Shaping a minibinder against a Psychrobacter JAB domain-containing protein

How does a small helical protein grip a surface built largely from loops and strands? This site on a JAB domain-containing protein from Psychrobacter mixes oily side chains, which favor burial, with charges and backbone groups that need a partner once water is stripped away.

The target sequence: MCQTMTNHTWFFKNECPIRMVSFDAEVFSVMEKFRQRKYFMQLESCGILMGEKRGMCGEDIHVMHLSTPKITDFRTPAYYKRGVLGHQEHLNRLHGSSQGRIQYLGEWHTHPQKYAKPSSTDYKEWHKTCQYFKDQPVLFFIAGVYGDWIGVQKNKTLYLPDYSNNDYL

The 83-residue starting binder: MRALQRALDGNLDALEAAIDAGDYAGAIAAKQDIYANVPKYVAQRLDDPDSRRFERRVLRRFIRLQRLFHERFMGGLNDPRYR

This is the structural model for those sequences.
């Protein structure tokens, strides 16, 4: 029937180097402001995801912060090119104030579709990102209008969550 | 409503003029004004053919001016600093 949950956690199967990804509620609160729900100048938004790797092997990802679109970023309703300015500064500030605990975890962006799914362009850009982060898992998140998509990619292998307790069933 | 349409067109004019002049600070300020005025316009818009035409025109011009902004000040969209 109806199941109401306040869930921000996705769990992955054993073959994934990451066991779980958890988003703080504040991250979603900020992200809600950028979902593409209107037609006029509802530009695609993008940023980086930041937080902590926890657990004995860093297998538990806690997303605590996100950067948001910067004035120098290139934005259209269907395409976003994130600049370095502002996003790197935000990361550097958090990394410093947390004495190195808060780090880059991955990227987020919005899609205008009701249920987010990666595009061919997304896959191509993620391939480049994972080449840069060789051997490190990178979190990719897409905020749709109603439904989100999340994946973790290490090198050429993309892992999808096994289950989540953040959806209504 | 007409006042917000004129403000947005004025912001786009200011952005274009700043880009043409190589005025980075002016271009940033104009982009900030556009982003500030968009939600004000959305709150007051009427869904009619004239508004939809205005909205398409503004969006197309903004995309063009963003590209010119990046060519003038940021080394273009392929600049590694842009990632």
């Amino acid at each position: 029937m109806c199941q109401t949950m306040t869930n921000h956690t996705w769990f992955f199967k054993n073959e994934c180097p990451i066991r779980m990804v958890s988003f703080d509620a504040e991250v979603f609160s900020v992200m809600e402001k950028f979902r593409q729900r209107k037609y006029f100048m509802q530009l695609e938004s993008c940023g980086i995801l930041m937080g902590e790797k926890r657990g004995m092997c860093g297998e538990d990802i806690h997303v605590m912060h996100l950067s948001t679109p910067k004035i120098t970023d290139f934005r259209t309703p269907a395409y976003y090119k994130r600049g370095v300015l502002g996003h790197q500064e935000h990361l550097n500030r958090l990394h410093g104030s947390s004495q190195g605990r808060i780090q880059y975890l991955g990227e987020w962006h919005t899609h205008p579709q009701k249920y987010a799914k990666p595009s061919s362009t997304d896959y191509k850009e993620w391939h480049k990102t994972c080449q840069y982060f060789k051997d490190q898992p990178v979190l990719f998140f897409i905020a749709g209008v109603y439904g989100d998509w999340i994946g973790v990619q290490k090198n050429k292998t993309l892992y999808l969550p096994d289950y989540s307790n953040n959806d209504y069933l | 409503m007409r006042a917000l349409q004129r403000a947005l067109d004025g912001n786009l004019d200011a952005l274009e003029a700043a880009i043409d002049a190589g005025d980075y600070a002016g271009a940033i300020a104009a982009k900030q004004d556009i982003y500030a005025n968009v939600p004000k316009y959305v709150a007051q818009r009427l869904d009619d053919p004239d508004s939809r035409r205005f909205e398409r025109r503004v969006l197309r011009r903004f995309i063009r001016l963003q590209r010119l902004f990046h060519e003038r000040f940021m080394g273009g969209l392929n600049d590694p600093r842009y990632r």

All structures and outcomes here are computed, and none has been checked by experiment. Each variant is made from, and compared with, the incumbent, the best design so far. Changes are always in the binder.

1. Does Val42Asn + Arg67Ile strengthen predicted binding, given that Val42 in helix 2 rests on target Lys38 and Phe40, and Arg67 in helix 3 grazes target Phe74? Yes, and it becomes the incumbent. Asn42 lies against target Tyr39 and Phe40 and hydrogen-bonds to the latter's backbone, while Ile67 settles on target Phe74. Binder Arg45 also engages target Lys38 and Phe40. Both backbone pairing and nonpolar burial may help.

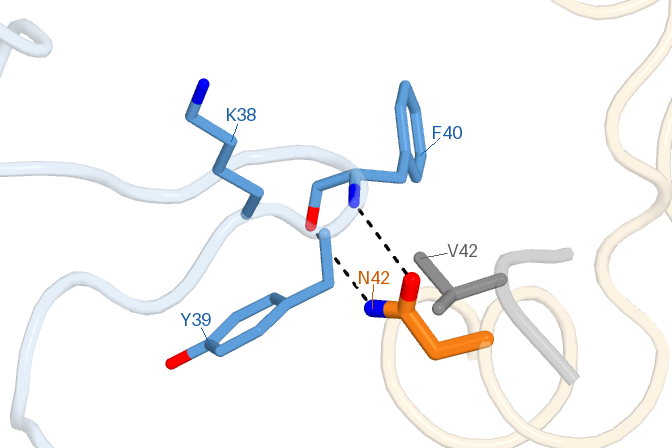
Val42Asn beside target Lys38, Tyr39 and Phe40, with the old side chain gray, the new one orange and target residues blue. Dashes in these pictures mark polar contacts in a single prediction; the text follows the consensus of the predictions, so the two can differ.

2. Is the binder expected to bind better with Tyr24Phe + Asp79His, where Tyr24 in helix 2 brushes target Thr72 and loop residue Asp79 has no lasting contact? Yes, better, and both changes are kept. Neither adds a contact, and binder His70 loses its hydrogen bond to target Thr72, so the contacts leave the gain unexplained.

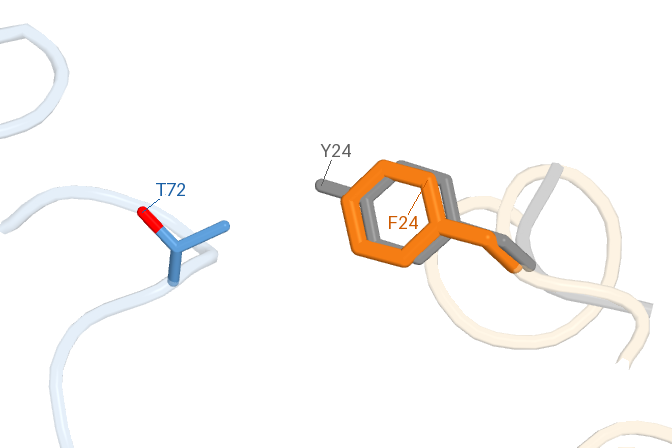
Tyr24Phe near target Thr72.

3. Where does Lys31Ile + Asp48Ser land, when Lys31 in helix 2 touches target Ile71 and bonds to its backbone, and loop residue Asp48 has no regular partner? Above the incumbent in the prediction, so it takes over. Ile31 keeps the packing without the bond, and Ser48 stays free. Binder Leu8 gains contact with target Phe40, while Arg45 loses its bond to target Lys38. Pairing two isoleucines may cost less than partly burying a charge.

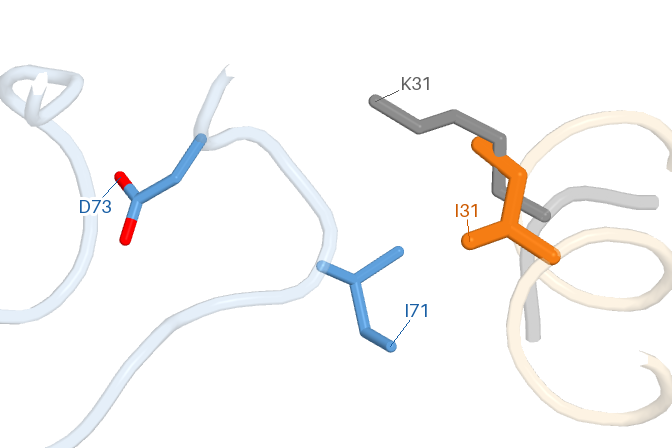
Lys31Ile with target Ile71 and Asp73.

4. Does Glu55Ile + Met74His strengthen modelled binding, with Glu55 in helix 3 lying against target Phe40 and loop residue Met74 against target Thr72 and Leu85? No, it is predicted to be far weaker. Ile55 still meets target Phe40, but His74 disengages, the binder shifts, and its Leu8 and Val38 lose their contacts. Histidine may be too polar and stiff to replace methionine.

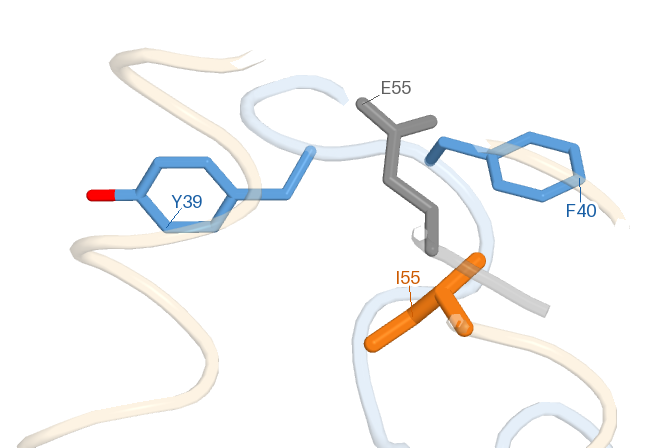
Glu55Ile with target Tyr39 and Phe40.

5. Is predicted binding better with Arg45Lys + Phe69Ile, which replaces a loop arginine touching target Tyr39 and a helix 3 ring touching target Thr72? No, much worse. Neither new residue holds a contact, and binder Leu59 leaves target Met41. Although conservative, both swaps probably sacrifice reach and flat packing surface.

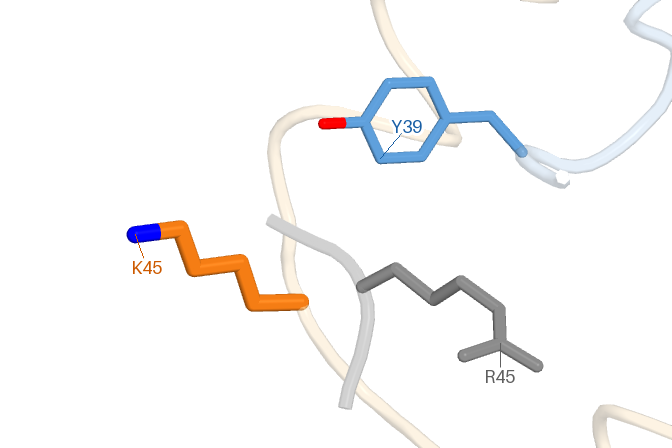
Arg45Lys near target Tyr39.

6. Where does Tyr41Trp + Leu77Asp fall, given that Tyr41 in helix 2 meets target Phe40, while loop residue Leu77 covers target Phe74 and bonds through its backbone to target Lys81? Far below the incumbent, as computed. Trp41 retains its partner, but Asp77 loses both interactions and the binder moves. A carboxylate is likely a poor cover for an aromatic ring, though the bulkier tryptophan may contribute.

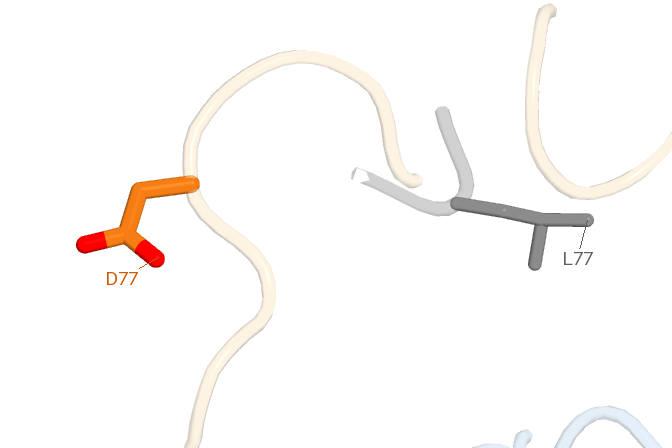
Leu77Asp, with the old binder superimposed on the new pose and no target residue near enough to draw.

7. Does Gly10Ala + Gln32Ala strengthen computed binding, when Gly10 in helix 1 has no stable contact and Gln32 in helix 2 leans on target Ile71? Yes, and this is the new incumbent. Ala10 remains off the interface and Ala32 only skims target Ile71. Added contact is not the explanation, but alanine's preference for helices may steady the fold.

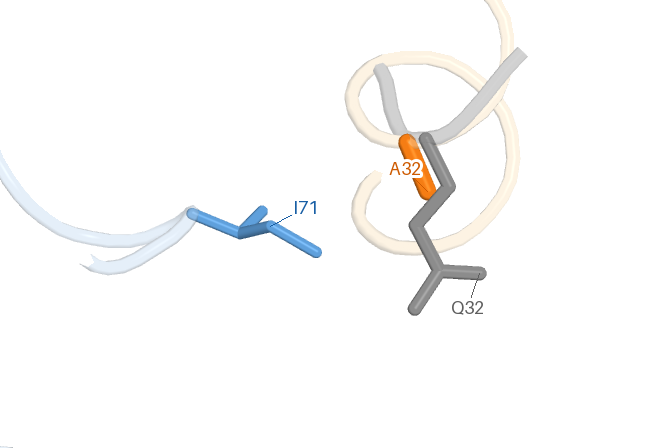
Gln32Ala beside target Ile71.

8. Is the binder predicted to bind better with Gln66Tyr + His79Trp, where Gln66 in helix 3 touches target Phe74 and bonds to the target's Arg75 backbone, and His79 grazes target Lys81? No, far worse. Tyr66 bonds instead to the backbone of target Ile71 and Asp73, and Trp79 spreads over target Lys81, Arg82 and Gly83, but binder Met74 leaves target Leu85. The large rings may add contacts at the expense of the existing fit.

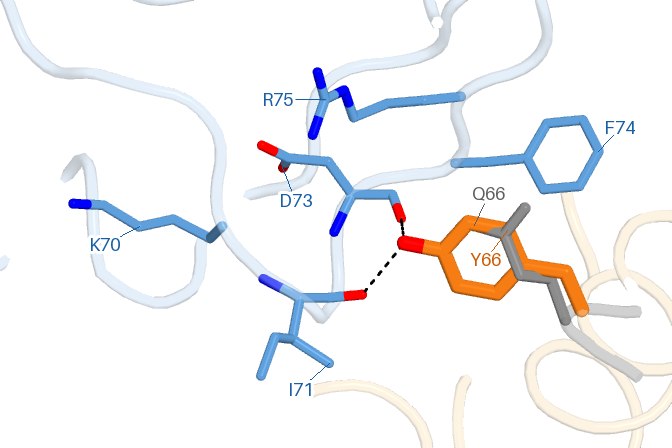
Gln66Tyr among target Lys70, Ile71, Asp73, Phe74 and Arg75.

9. Where does Ile63Asn + Leu77Ala land, with Ile63 in helix 3 sitting on target Thr76 and Leu77 holding target Phe74 and Lys81? The prediction puts it far below the incumbent. Asn63 still reaches target Thr76, but Ala77 lets go and the binder shifts. The resemblance to Leu77Asp suggests that leucine's nonpolar bulk anchors this loop, though neither variant isolates it.

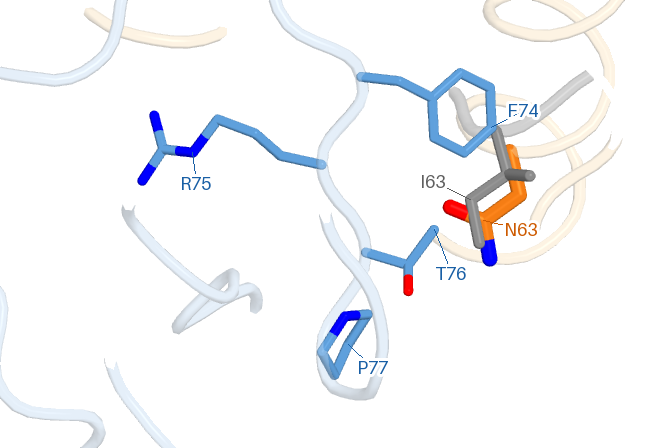
Ile63Asn with target Phe74, Arg75, Thr76 and Pro77.

10. Does Ile63Phe + His79Asp strengthen predicted binding, starting from Ile63 against target Thr76 and His79 just within reach of target Lys81? No, it weakens it greatly. Phe63 touches target Phe74 and Thr76, Asp79 has no partner, and binder Leu8 and Arg45 lose target Phe40 and Tyr39. The ring may crowd the interface, or histidine may matter more than its faint contact suggests.

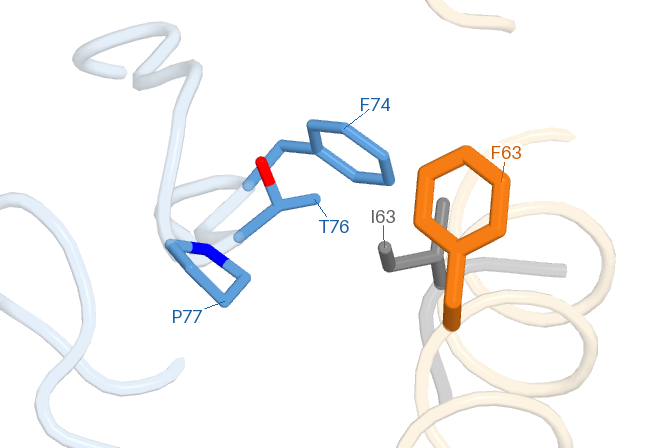
Ile63Phe with target Phe74, Thr76 and Pro77.

11. Is modelled binding better with Asn42Val + His79Asp, which restores two starting residues where Asn42 bonds to the target's Phe40 backbone and His79 brushes target Lys81? No, much worse. Val42 packs against target Phe40 but cannot make the bond, and Asp79 is unengaged. The missing bond is a plausible cause, although His79Asp is common to this setback and the previous one.

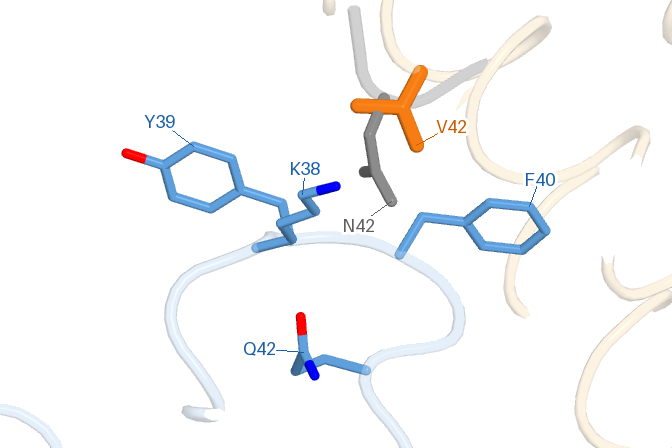
Asn42Val beside target Lys38, Tyr39, Phe40 and Gln42.

12. Where does Glu71Asn + Asn78Asp stand, given that Glu71 in helix 3 has no lasting contact and loop residue Asn78 skims target Lys81? About level in the prediction, so the incumbent stays. Asn71 remains free and Asp78 is just as marginal, probably too loosely placed to profit from the lysine's opposite charge.

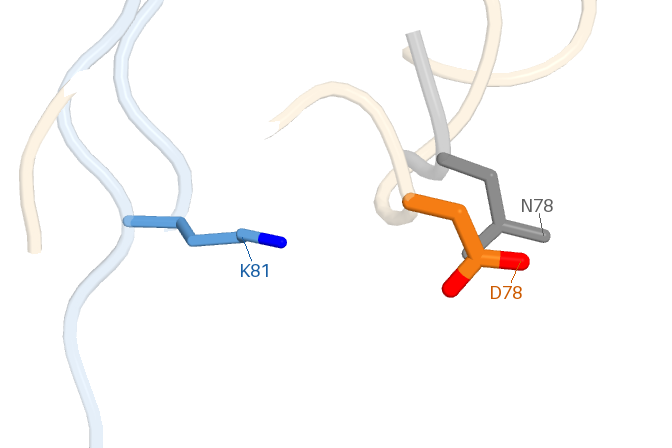
Asn78Asp near target Lys81.

13. Does Phe24Ser + Arg45Glu strengthen computed binding, when Phe24 grazes target Thr72 and Arg45 rests on target Tyr39? No, it is expected to be far weaker. Neither replacement engages the target, and binder Leu8, Phe69 and Met74 each lose a contact. Glutamate presumably cannot mimic arginine against the ring, and serine may remove support within the binder.

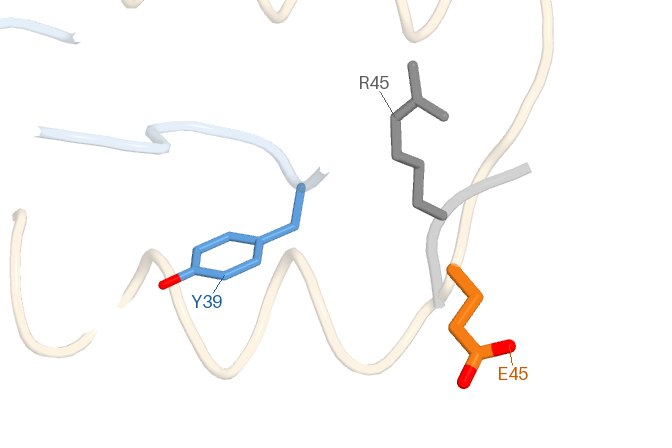
Arg45Glu near target Tyr39.

14. Is the binder expected to bind better with Asn42Met + Phe62Tyr, where Asn42 bonds to target Phe40 and Phe62 in helix 3 presses on target Met41? No, far worse. Both replacements touch the same partners, but the hydrogen bond disappears and binder Tyr35 and Arg45 lose target Ile71 and Tyr39. This again suggests that position 42 needs a hydrogen-bonding group, though the added hydroxyl at 62 could also be costly.

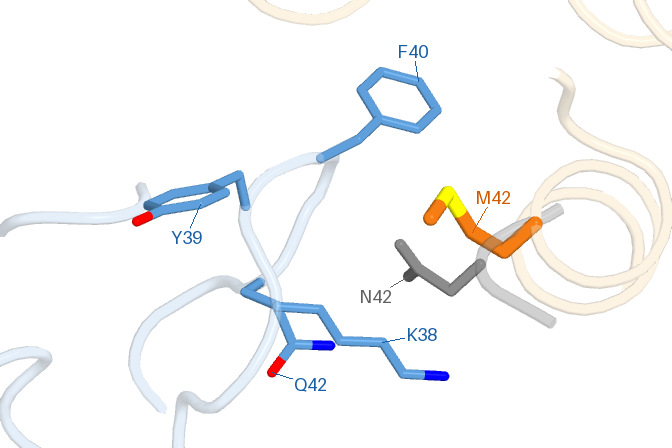
Asn42Met beside target Lys38, Tyr39, Phe40 and Gln42.

15. Where does Ile31Trp + Met74Arg land, with Ile31 against target Ile71 and Met74 spanning target Thr72 and Leu85? Far below the incumbent, as modelled. Trp31 adds a bond to the target's Ile71 backbone and reaches target Thr72, but Arg74 detaches and binder Leu77 loses its hold. As with histidine, a polar residue at 74 may loosen the loop, outweighing any help from tryptophan.

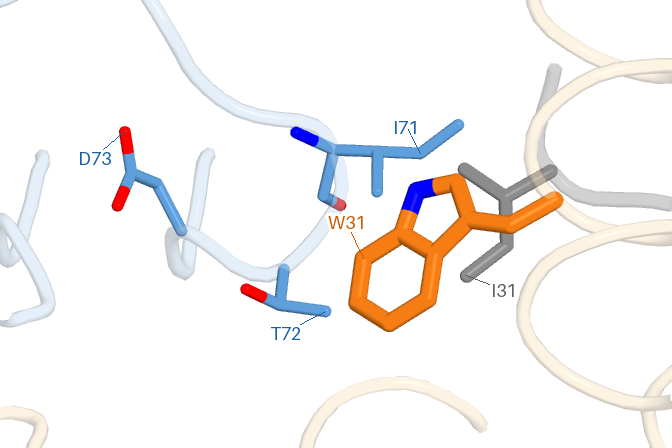
Ile31Trp with target Ile71, Thr72 and Asp73.

16. Does Phe24Leu + Tyr35Arg strengthen predicted binding, given that Phe24 brushes target Thr72 and Tyr35 in helix 2 bridges target Leu43 and Ile71? No, it weakens it sharply. Leu24 falls out of contact. Arg35 keeps target Ile71 and bonds to the backbone of target Pro69, but abandons target Leu43 and sits near target Arg75. Charge repulsion and lost aromatic packing are likely penalties.

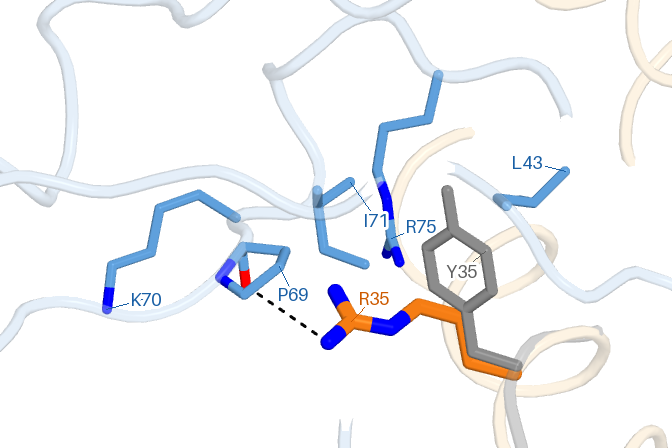
Tyr35Arg among target Leu43, Pro69, Lys70, Ile71 and Arg75.

17. Is computed binding better with Leu59Glu + Pro80Phe, where Leu59 in helix 3 touches target Pro77 and loop residue Pro80 has no regular partner? No, worse. Glu59 meets target Phe40 and Met41, bonding to the latter's backbone, and Phe80 reaches target Phe74 and Lys81. Burying a charge, or losing proline's stiffness, may cost more than these contacts return.

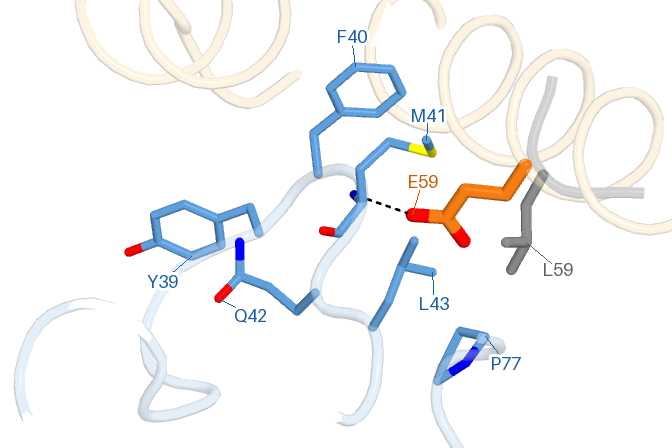
Leu59Glu with target Tyr39 through Leu43 and Pro77.

The best design comes from variant 7 and carries Gly10Ala + Tyr24Phe + Lys31Ile + Gln32Ala + Val42Asn + Asp48Ser + Arg67Ile + Asp79His. It is predicted to bind far better than the start, with a confidently modelled interface.

Its sequence: MRALQRALDANLDALEAAIDAGDFAGAIAAIADIYANVPKYNAQRLDSPDSRRFERRVLRRFIRLQILFHERFMGGLNHPRYR

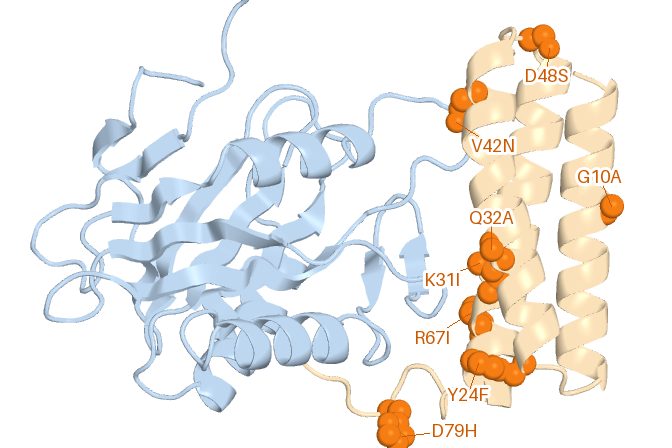
The final complex, with the target pale blue, the binder pale orange and side chains that differ from the start as orange spheres.

What, then, does this target want from a binder? The predictions favor mostly nonpolar cover for two patches. Around target Phe40 and Met41, that comes from binder Leu8, Val38, Tyr41, Val58 and Phe62, with Arg45 against target Tyr39. From target Ile71 to Pro77, it comes from isoleucines at binder positions 28, 31, 63 and 67, along with Tyr35, Leu59 and Phe69. Binder Met74 and Leu77 appear to fasten the final loop, while polar Asn42, Gln66 and His70 pair with the target's backbone.

Because the changes came in pairs, each single-position preference is an inference. The predictions favor keeping binder Asn42, Arg45 and His79, with alanine at 10 and 32. They disfavor polar residues at 74, small or charged ones at 77, positive charge at 35, a carboxylate at 59 and large rings at 63 or 66, even where the replacement makes new contacts.